The target is the FAD assembly factor SdhE from Pseudomonadota.

Target sequence: MTGDAELETRRKRLLYRSVYRGNKENDILLGQFAQAHIEGFGALELDQYERLLNTSDNDIFDWITGKADVPPEADTPVLRQLLAFKVRF

Starting nanobody, numbered sequentially rather than by an antibody scheme: QVQLVESGGGLVQAGGSLRLSCAVSGRTSNVLNMGWFRQAPGKEREFVAGILVSSGFTYVADSAKGRFTISRDNAKNSVYLQMDSLKPEDTALYYCAARAFVTDSYGRTVAQWTYWGQGTQVTVSS

The two are predicted to dock like this:
């Protein structure tokens, strides 16, 4: 499997994880975000996004709403794109 | 810079309603969230309600669920807090706030509640 095929397989896996988290608000937000952005993610962005998806739904929600500050170790360009993303509910 | 000016505070009896307004002006392109916070005497400032500017999604603190509603009117550049079923424990100075990307001391862009109004007093009598 070549580097491009590995990236495409990874994009499909992370898109699936974005849509099926089991929290209605986060499924909509992360699902729409991934559908809009994941085809443009290279290896670096996919690393940042996977780390974000490994984070609890409560932490993600608290960061999006501003109930909690984003810790420096989680503050990536991909998270900043998510914070600014226009979702349709 | 974002400038925020609250109005609509006052004295109201328990069980009553009040609508707070926040006039928003200045450069808002970096604003991610608008929100309301409150601070009672001797207590720390606490979150009350917020809205994601990008989507219009609203959220409220547990203490305000079912009673308070935040809304935004883009045409009037205003944010509102409708407060119903008021209780004496809602007595506080209420602040409008805006959360935006700012650069920290390490040169990284972080999201913070940076812009604050001067506050409007809400007093709920028993």
């Amino acid at each position: 499997m070549t580097g491009d095929a590995e990236l495409e397989t990874r994009r499909k896996r992370l898109l699936y994880r974005s849509v099926y988290r089991g929290n209605k608000e986060n499924d909509i937000l992360l699902g729409q975000f991934a559908q809009a952005h994941i085809e443009g993610f290279g290896a670096l962005e996919l690393d940042q996004y996977e780390r974000l998806l490994n984070t609890s739904d409560n932490d993600i929600f608290d960061w999006i709403t501003g109930k909690a500050d984003v810790p420096p170790e989680a503050d990536t360009p991909v998270l900043r794109q998510l914070l600014a993303f226009k979702v349709r509910f | 810079q974002v400038q925020l000016v609250e109005s609509g505070g006052g004295l109201v009896q328990a069980g009553g309603s009040l609508r707070l307004s926040c006039a928003v002006s200045g450069r808002t392109s970096n604003v991610l969230n608008m929100g309301w916070f409150r601070q009672a005497p001797g207590k720390e400032r606490e979150f009350v309600a917020g809205i994601l500017v990008s989507s219009g999604f609203t959220y409220v603190a547990d203490s305000a669920k079912g009673r308070f509603t935040i809304s935004r009117d883009n045409a009037k550049n205003s944010v509102y807090l409708q407060m119903d079923s008021l209780k004496p424990e809602d007595t506080a100075l209420y602040y409008c706030a805006a959360r935006a990307f700012v650069t920290d001391s390490y040169g990284r862009t972080v999201a913070q509640w940076t812009y604050w109004g001067q506050g409007t007093q809400v007093t709920v009598s028993s």

All structures and binding effects described here are computed, not measured.

The first step puts L32Y+Y59W into the starting nanobody, and the modelled interface deteriorates. Originally, Y59 in CDR2 rests on target T65 and hydrogen-bonds to its backbone, while L32 in CDR1 grazes target L83 and A84. Both replacements add bulk, but the variant has no reliable pose to show whether either causes crowding. The starting design remains the parent, the best design so far and the base for the next step.

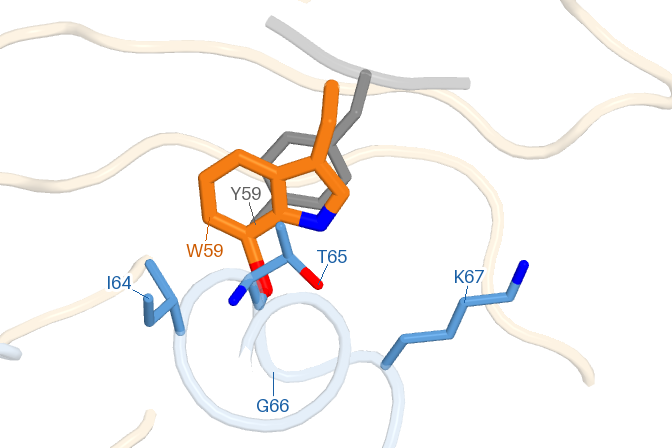
Y59W near target I64, T65, G66 and K67, with the old side chain gray, the new one orange and target residues blue. Each close-up shows one of several predicted models, with close polar atoms joined by dashes; some don't hold up in repeat predictions, and the text doesn't count them.

With S54W+Y59E, the modelled interface also deteriorates. The parent's S54, in CDR2, hydrogen-bonds to the backbone of target F85 and lies against K86. Tryptophan removes that hydroxyl and glutamate removes the tyrosine ring, so two contact points may suffer, although the new arrangement is uncertain.

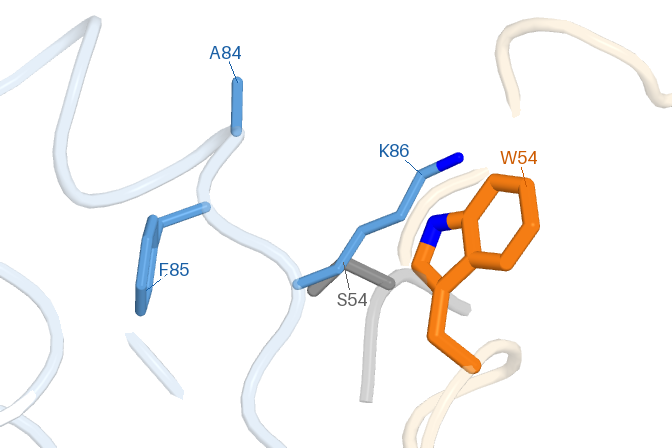
S54W beside target A84, F85 and K86.

The modelled interface deteriorates under S55E+R99K. Binder S55 normally touches target V87, and R99 in CDR3 hydrogen-bonds to the backbone of target W63 and I64. Lysine keeps the charge but lacks arginine's branched set of donors. That could matter, but no dependable pose emerges, and the glutamate may equally be responsible.

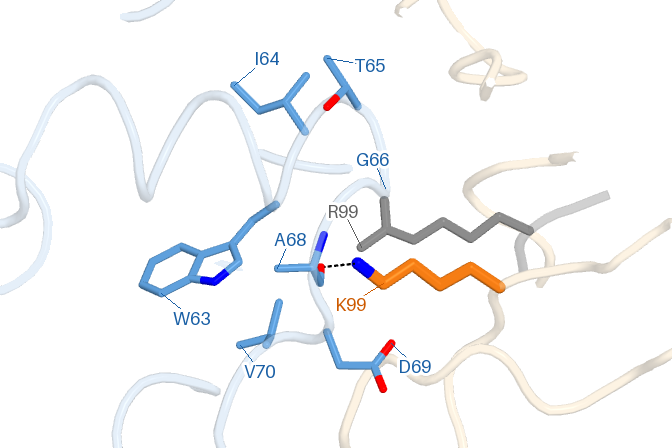
R99K with target W63, I64, T65 and G66.

Next comes S54E+Y59H, and the modelled interface deteriorates. The side chains that bond to the backbone of target F85 and T65 are again both replaced. The prediction does not settle on a placement, leaving open what glutamate and histidine do instead.

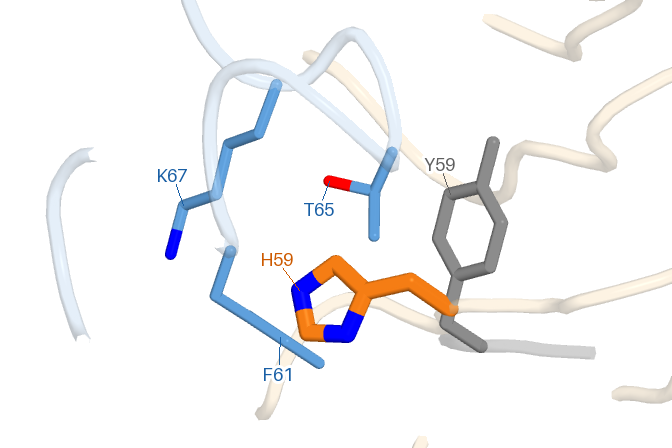
Y59H near target F61, T65 and K67.

N33S alone makes the modelled interface deteriorate. In CDR1, the N33 amide hydrogen-bonds to the backbone of target I64 and T65. The variant's contacts are unresolved, but a shorter hydroxyl side chain probably cannot reproduce that bridge.

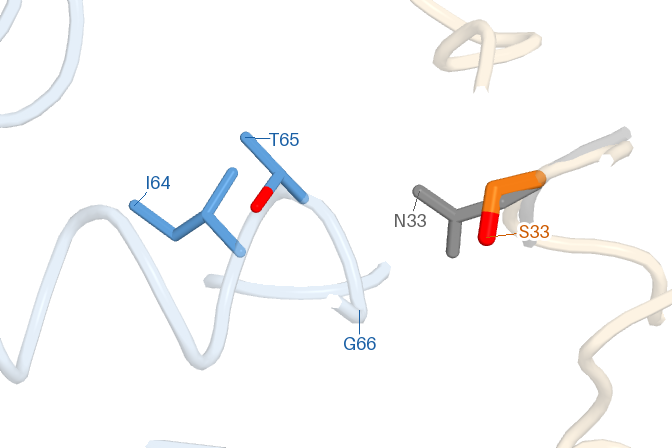
N33S beside target I64, T65 and G66.

With S54N+Y59G, still made on the starting design, the modelled interface improves greatly. Binder N54 stays against target K86, trades serine's bond to the F85 backbone for one to the A84 backbone, and adds a main-chain hydrogen bond with target V87. G59 gives up nearly all of tyrosine's contact with target T65. Elsewhere, binder F47 reaches target G66, binder F57 reaches target L29, and the binder's V60 backbone bonds to target K67, while binder W113 loses its bond to target G66. Removing the ring may let the nanobody settle closer, though neither replacement can be credited alone. This design becomes the parent.

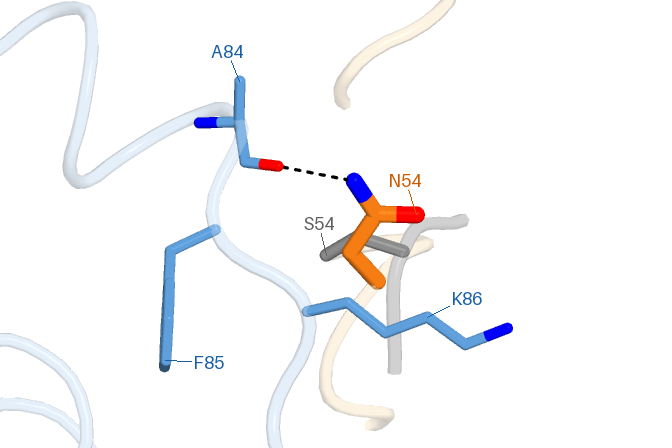
S54N with target A84, F85 and K86.

On this parent, S55M+F57I causes the modelled interface to deteriorate. The F57 ring in CDR2 spans target E25, I28, L29, F61 and F89, whereas isoleucine meets I64 and V87 in a different pose. Binder M55 now lies against target E25, N26, F61 and I64, with a backbone bond to E25. These new contacts apparently do not make up for the original fit.

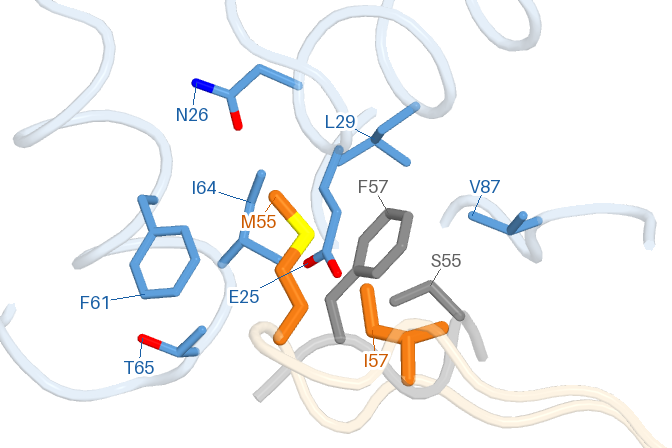
S55M+F57I among target E25, N26, L29, F61, I64 and V87.

The modelled interface deteriorates sharply with S55D+F57T. No trustworthy pose is found. Plausibly, threonine covers too little of the largely hydrophobic patch under binder F57, and aspartate is a poor neighbor for target V87.

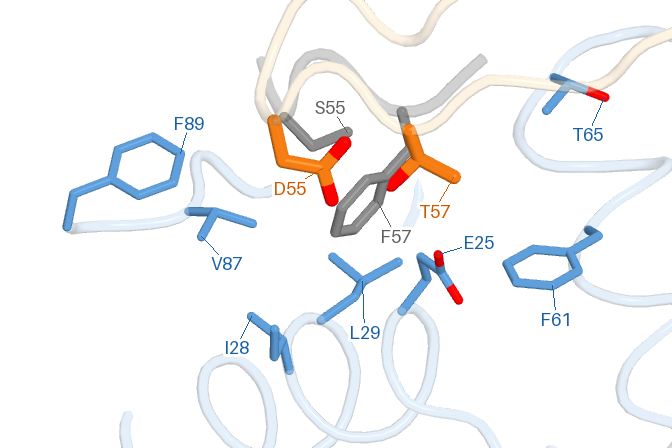
S55D+F57T among target E25, I28, L29, F61, V87 and F89.

After the single replacement N33H, the modelled interface deteriorates severely. Histidine can form hydrogen bonds, but its ring presumably cannot present them to the backbone of target I64 and T65 as asparagine does. The variant's placement is too uncertain to confirm this.

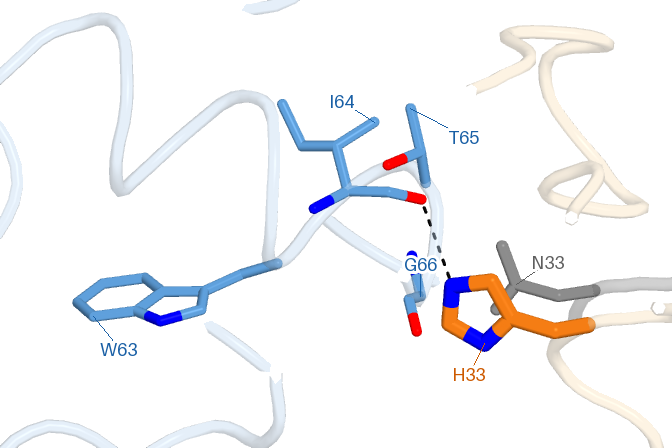
N33H near target W63, I64, T65 and G66.

L52F follows, and the modelled interface improves. Leucine at this CDR2 position contacts target I64, while phenylalanine also reaches L29 and L83. Binder N54 gains contact with target F85, and binder F57 lets go of target L29. Better hydrophobic packing is the likely reason, and the variant is the new parent.

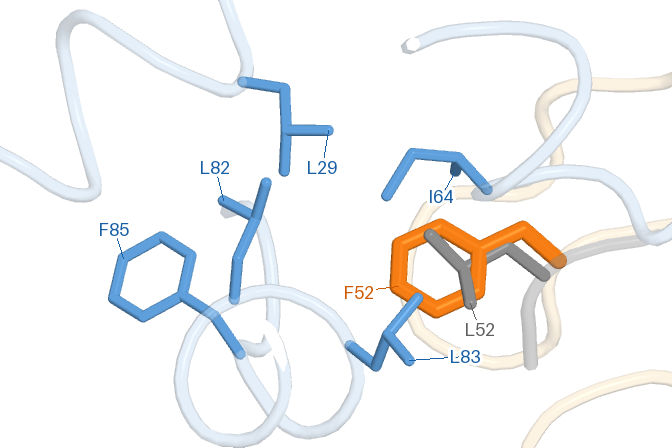
L52F among target L29, I64, L82, L83 and F85.

With N33E+W113E, the modelled interface deteriorates heavily. In this parent, N33 bonds to the backbone of target I64 and T65, and W113 in CDR3 both rests on target G66 and once more bonds to its backbone. The new contacts cannot be assigned, but charged glutamates lack side-chain donors and would be poor partners for backbone carbonyls.

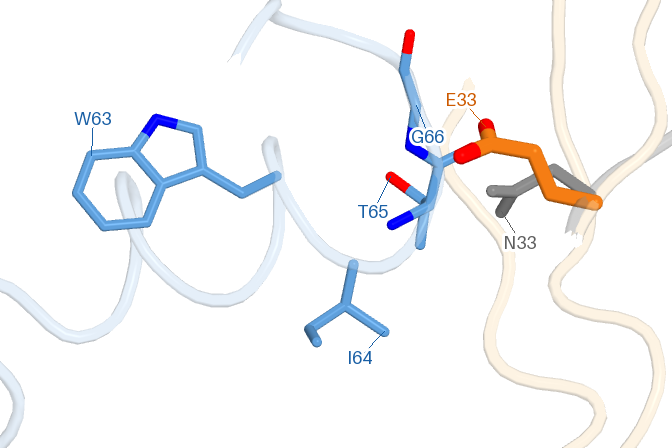
N33E, overlaid on the parent's pose, with target W63, I64, T65 and G66.

The step L32A+G59Y makes the modelled interface deteriorate markedly. Alanine loses leucine's contact with target L83. The restored tyrosine regains its bond to target T65 and touches F61, but the pose shifts. Although binder F52 and R99 pick up contacts, binder N33 loses its bond to target I64, F52 leaves that same residue, and binder F47 leaves target G66. A locally attractive tyrosine may thus disturb the wider fit, though the alanine could share the blame.

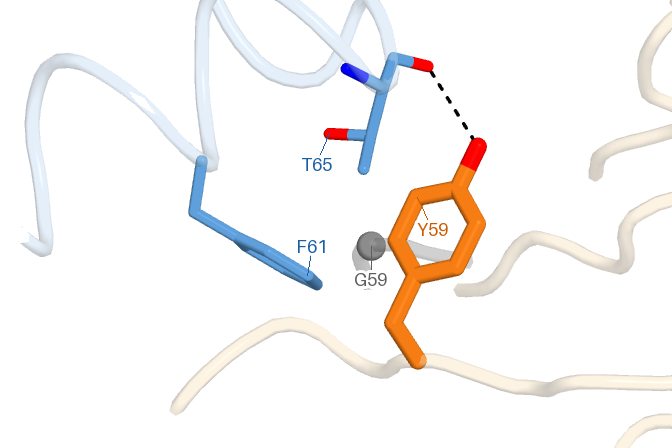
G59Y beside target F61 and T65.

Under G59H+V110N, the modelled interface again deteriorates by a wide margin. Binder G59 only brushes target T65, as V110 in CDR3 does target D75, so lost contacts explain little, and the variant has no clear pose. A need for space at binder position 59 is one possible reading.

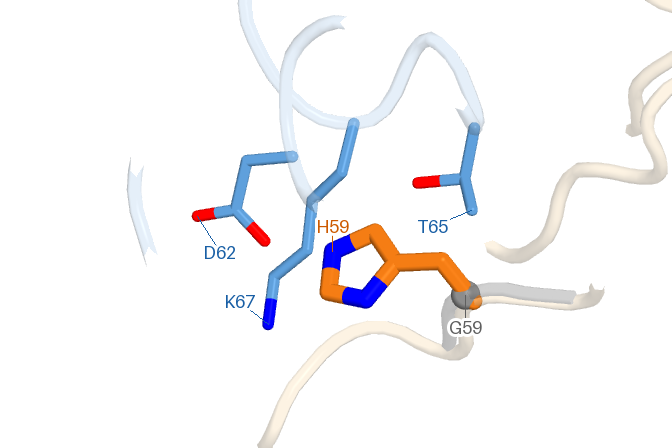
G59H, overlaid on the parent's pose, near target D62, T65 and K67.

The modelled interface deteriorates steeply with N54T+F57N. This pair removes both the amide that bonds to the target's A84 backbone and the ring that covers target I28, F61 and F89. Either loss could account for the result, and the variant cannot be placed reliably.

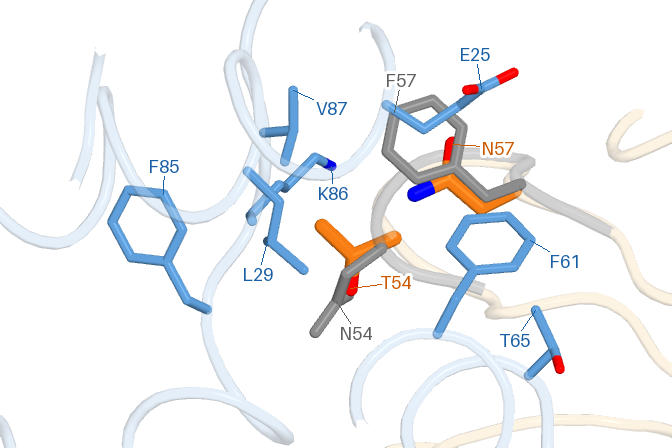
N54T+F57N, overlaid on the parent's pose, with target E25, L29, F61, F85, K86 and V87.

For N54W+T58I, the modelled interface deteriorates substantially. Tryptophan still lies along target A84, F85 and K86, but the hydrogen bonds to A84 and V87 disappear. Binder position 58 stays marginal to the interface, while binder F57 and T109 lose their packing against target I28 and R80 respectively. This suggests that bulk cannot stand in for asparagine's bonding.

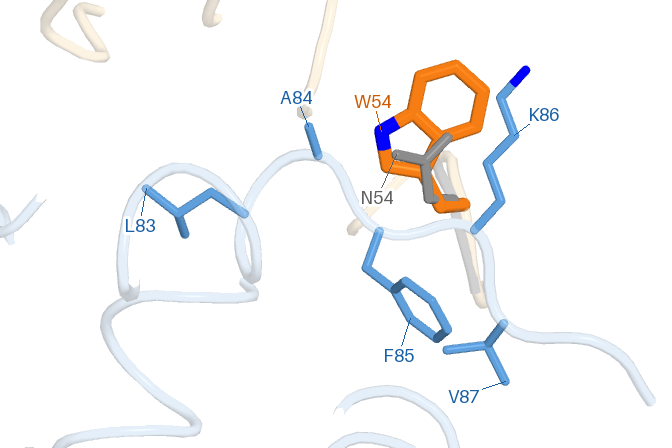
N54W along target L83, A84, F85, K86 and V87.

With M34L+F52I, the modelled interface improves. Binder I52 sits on target I64 and T65, giving up phenylalanine's reach to L29 and L83. Meanwhile, binder F57 recovers target L29 and binder L32 gains target A84. Position 34 in CDR1 has no lasting target contact before or after, so any effect there is probably indirect. Isoleucine may share the hydrophobic surface better with its neighbors, but the two contributions are not separated. Both replacements pass into the parent.

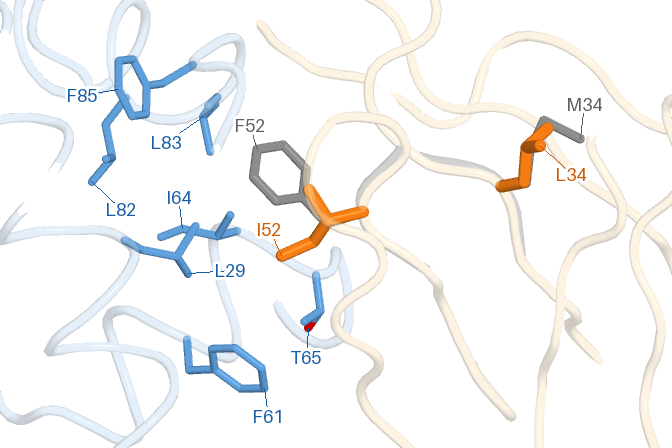
M34L+F52I with target L29, F61, I64, T65, L83 and F85.

N33V+N54R makes the modelled interface deteriorate strongly. The parent's asparagines hold two separate stretches of target backbone, around I64 and A84. Valine's side chain cannot hydrogen-bond and arginine's is much longer, so both holds may fail, although no credible pose is available to show it. The parent is kept.

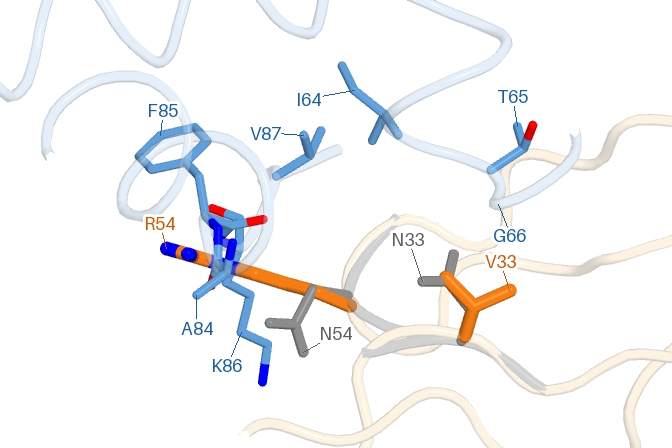
N33V+N54R, overlaid on the parent's pose, with target I64, T65, A84, F85, K86 and V87.

The best design overall carries M34L+L52I+S54N+Y59G, and its confidently modelled interface is greatly improved over the start.

Final sequence: QVQLVESGGGLVQAGGSLRLSCAVSGRTSNVLNLGWFRQAPGKEREFVAGIIVNSGFTGVADSAKGRFTISRDNAKNSVYLQMDSLKPEDTALYYCAARAFVTDSYGRTVAQWTYWGQGTQVTVSS

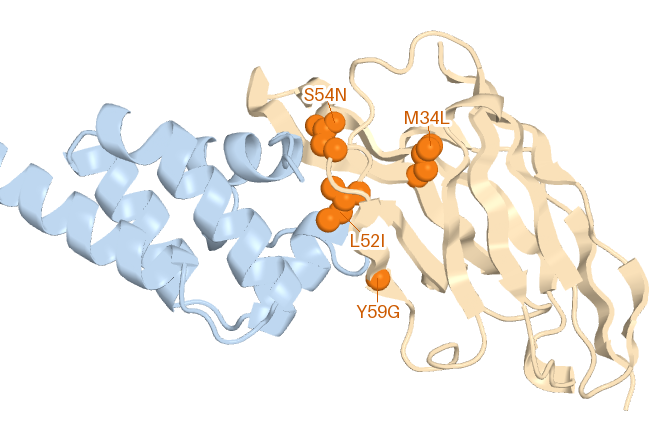
The whole final complex, with the target pale blue, the binder pale orange and side chains that differ from the start as orange spheres.

The predictions favor a binder that hydrogen-bonds to SdhE's exposed backbone and covers the hydrophobic surface beside it. Asparagine suits binder position 33, facing target I64 and T65, and position 54, facing target A84 through V87. Binder R99 and W113 add bonds to the backbone of target W63 and G66. For packing, the preference is for aromatic F57 over target I28, L29, F61 and F89, with a small serine at 55. Binder position 52 needs a hydrophobic side chain against target I64, with isoleucine faring best when paired with L34. Glycine is favored at binder position 59, perhaps because it lets the framework approach target G66 and K67, where binder D62 forms a salt bridge. Binder F101 and T109 cover the area around target R80, but neither is varied here.

The predictions argue against replacing binder N33, where even serine and histidine fare worse on their own. They also disfavor bulky or charged residues at binder positions 54 and 59, acidic ones at 55 and loss of the ring at 57, though these lessons all come from paired replacements.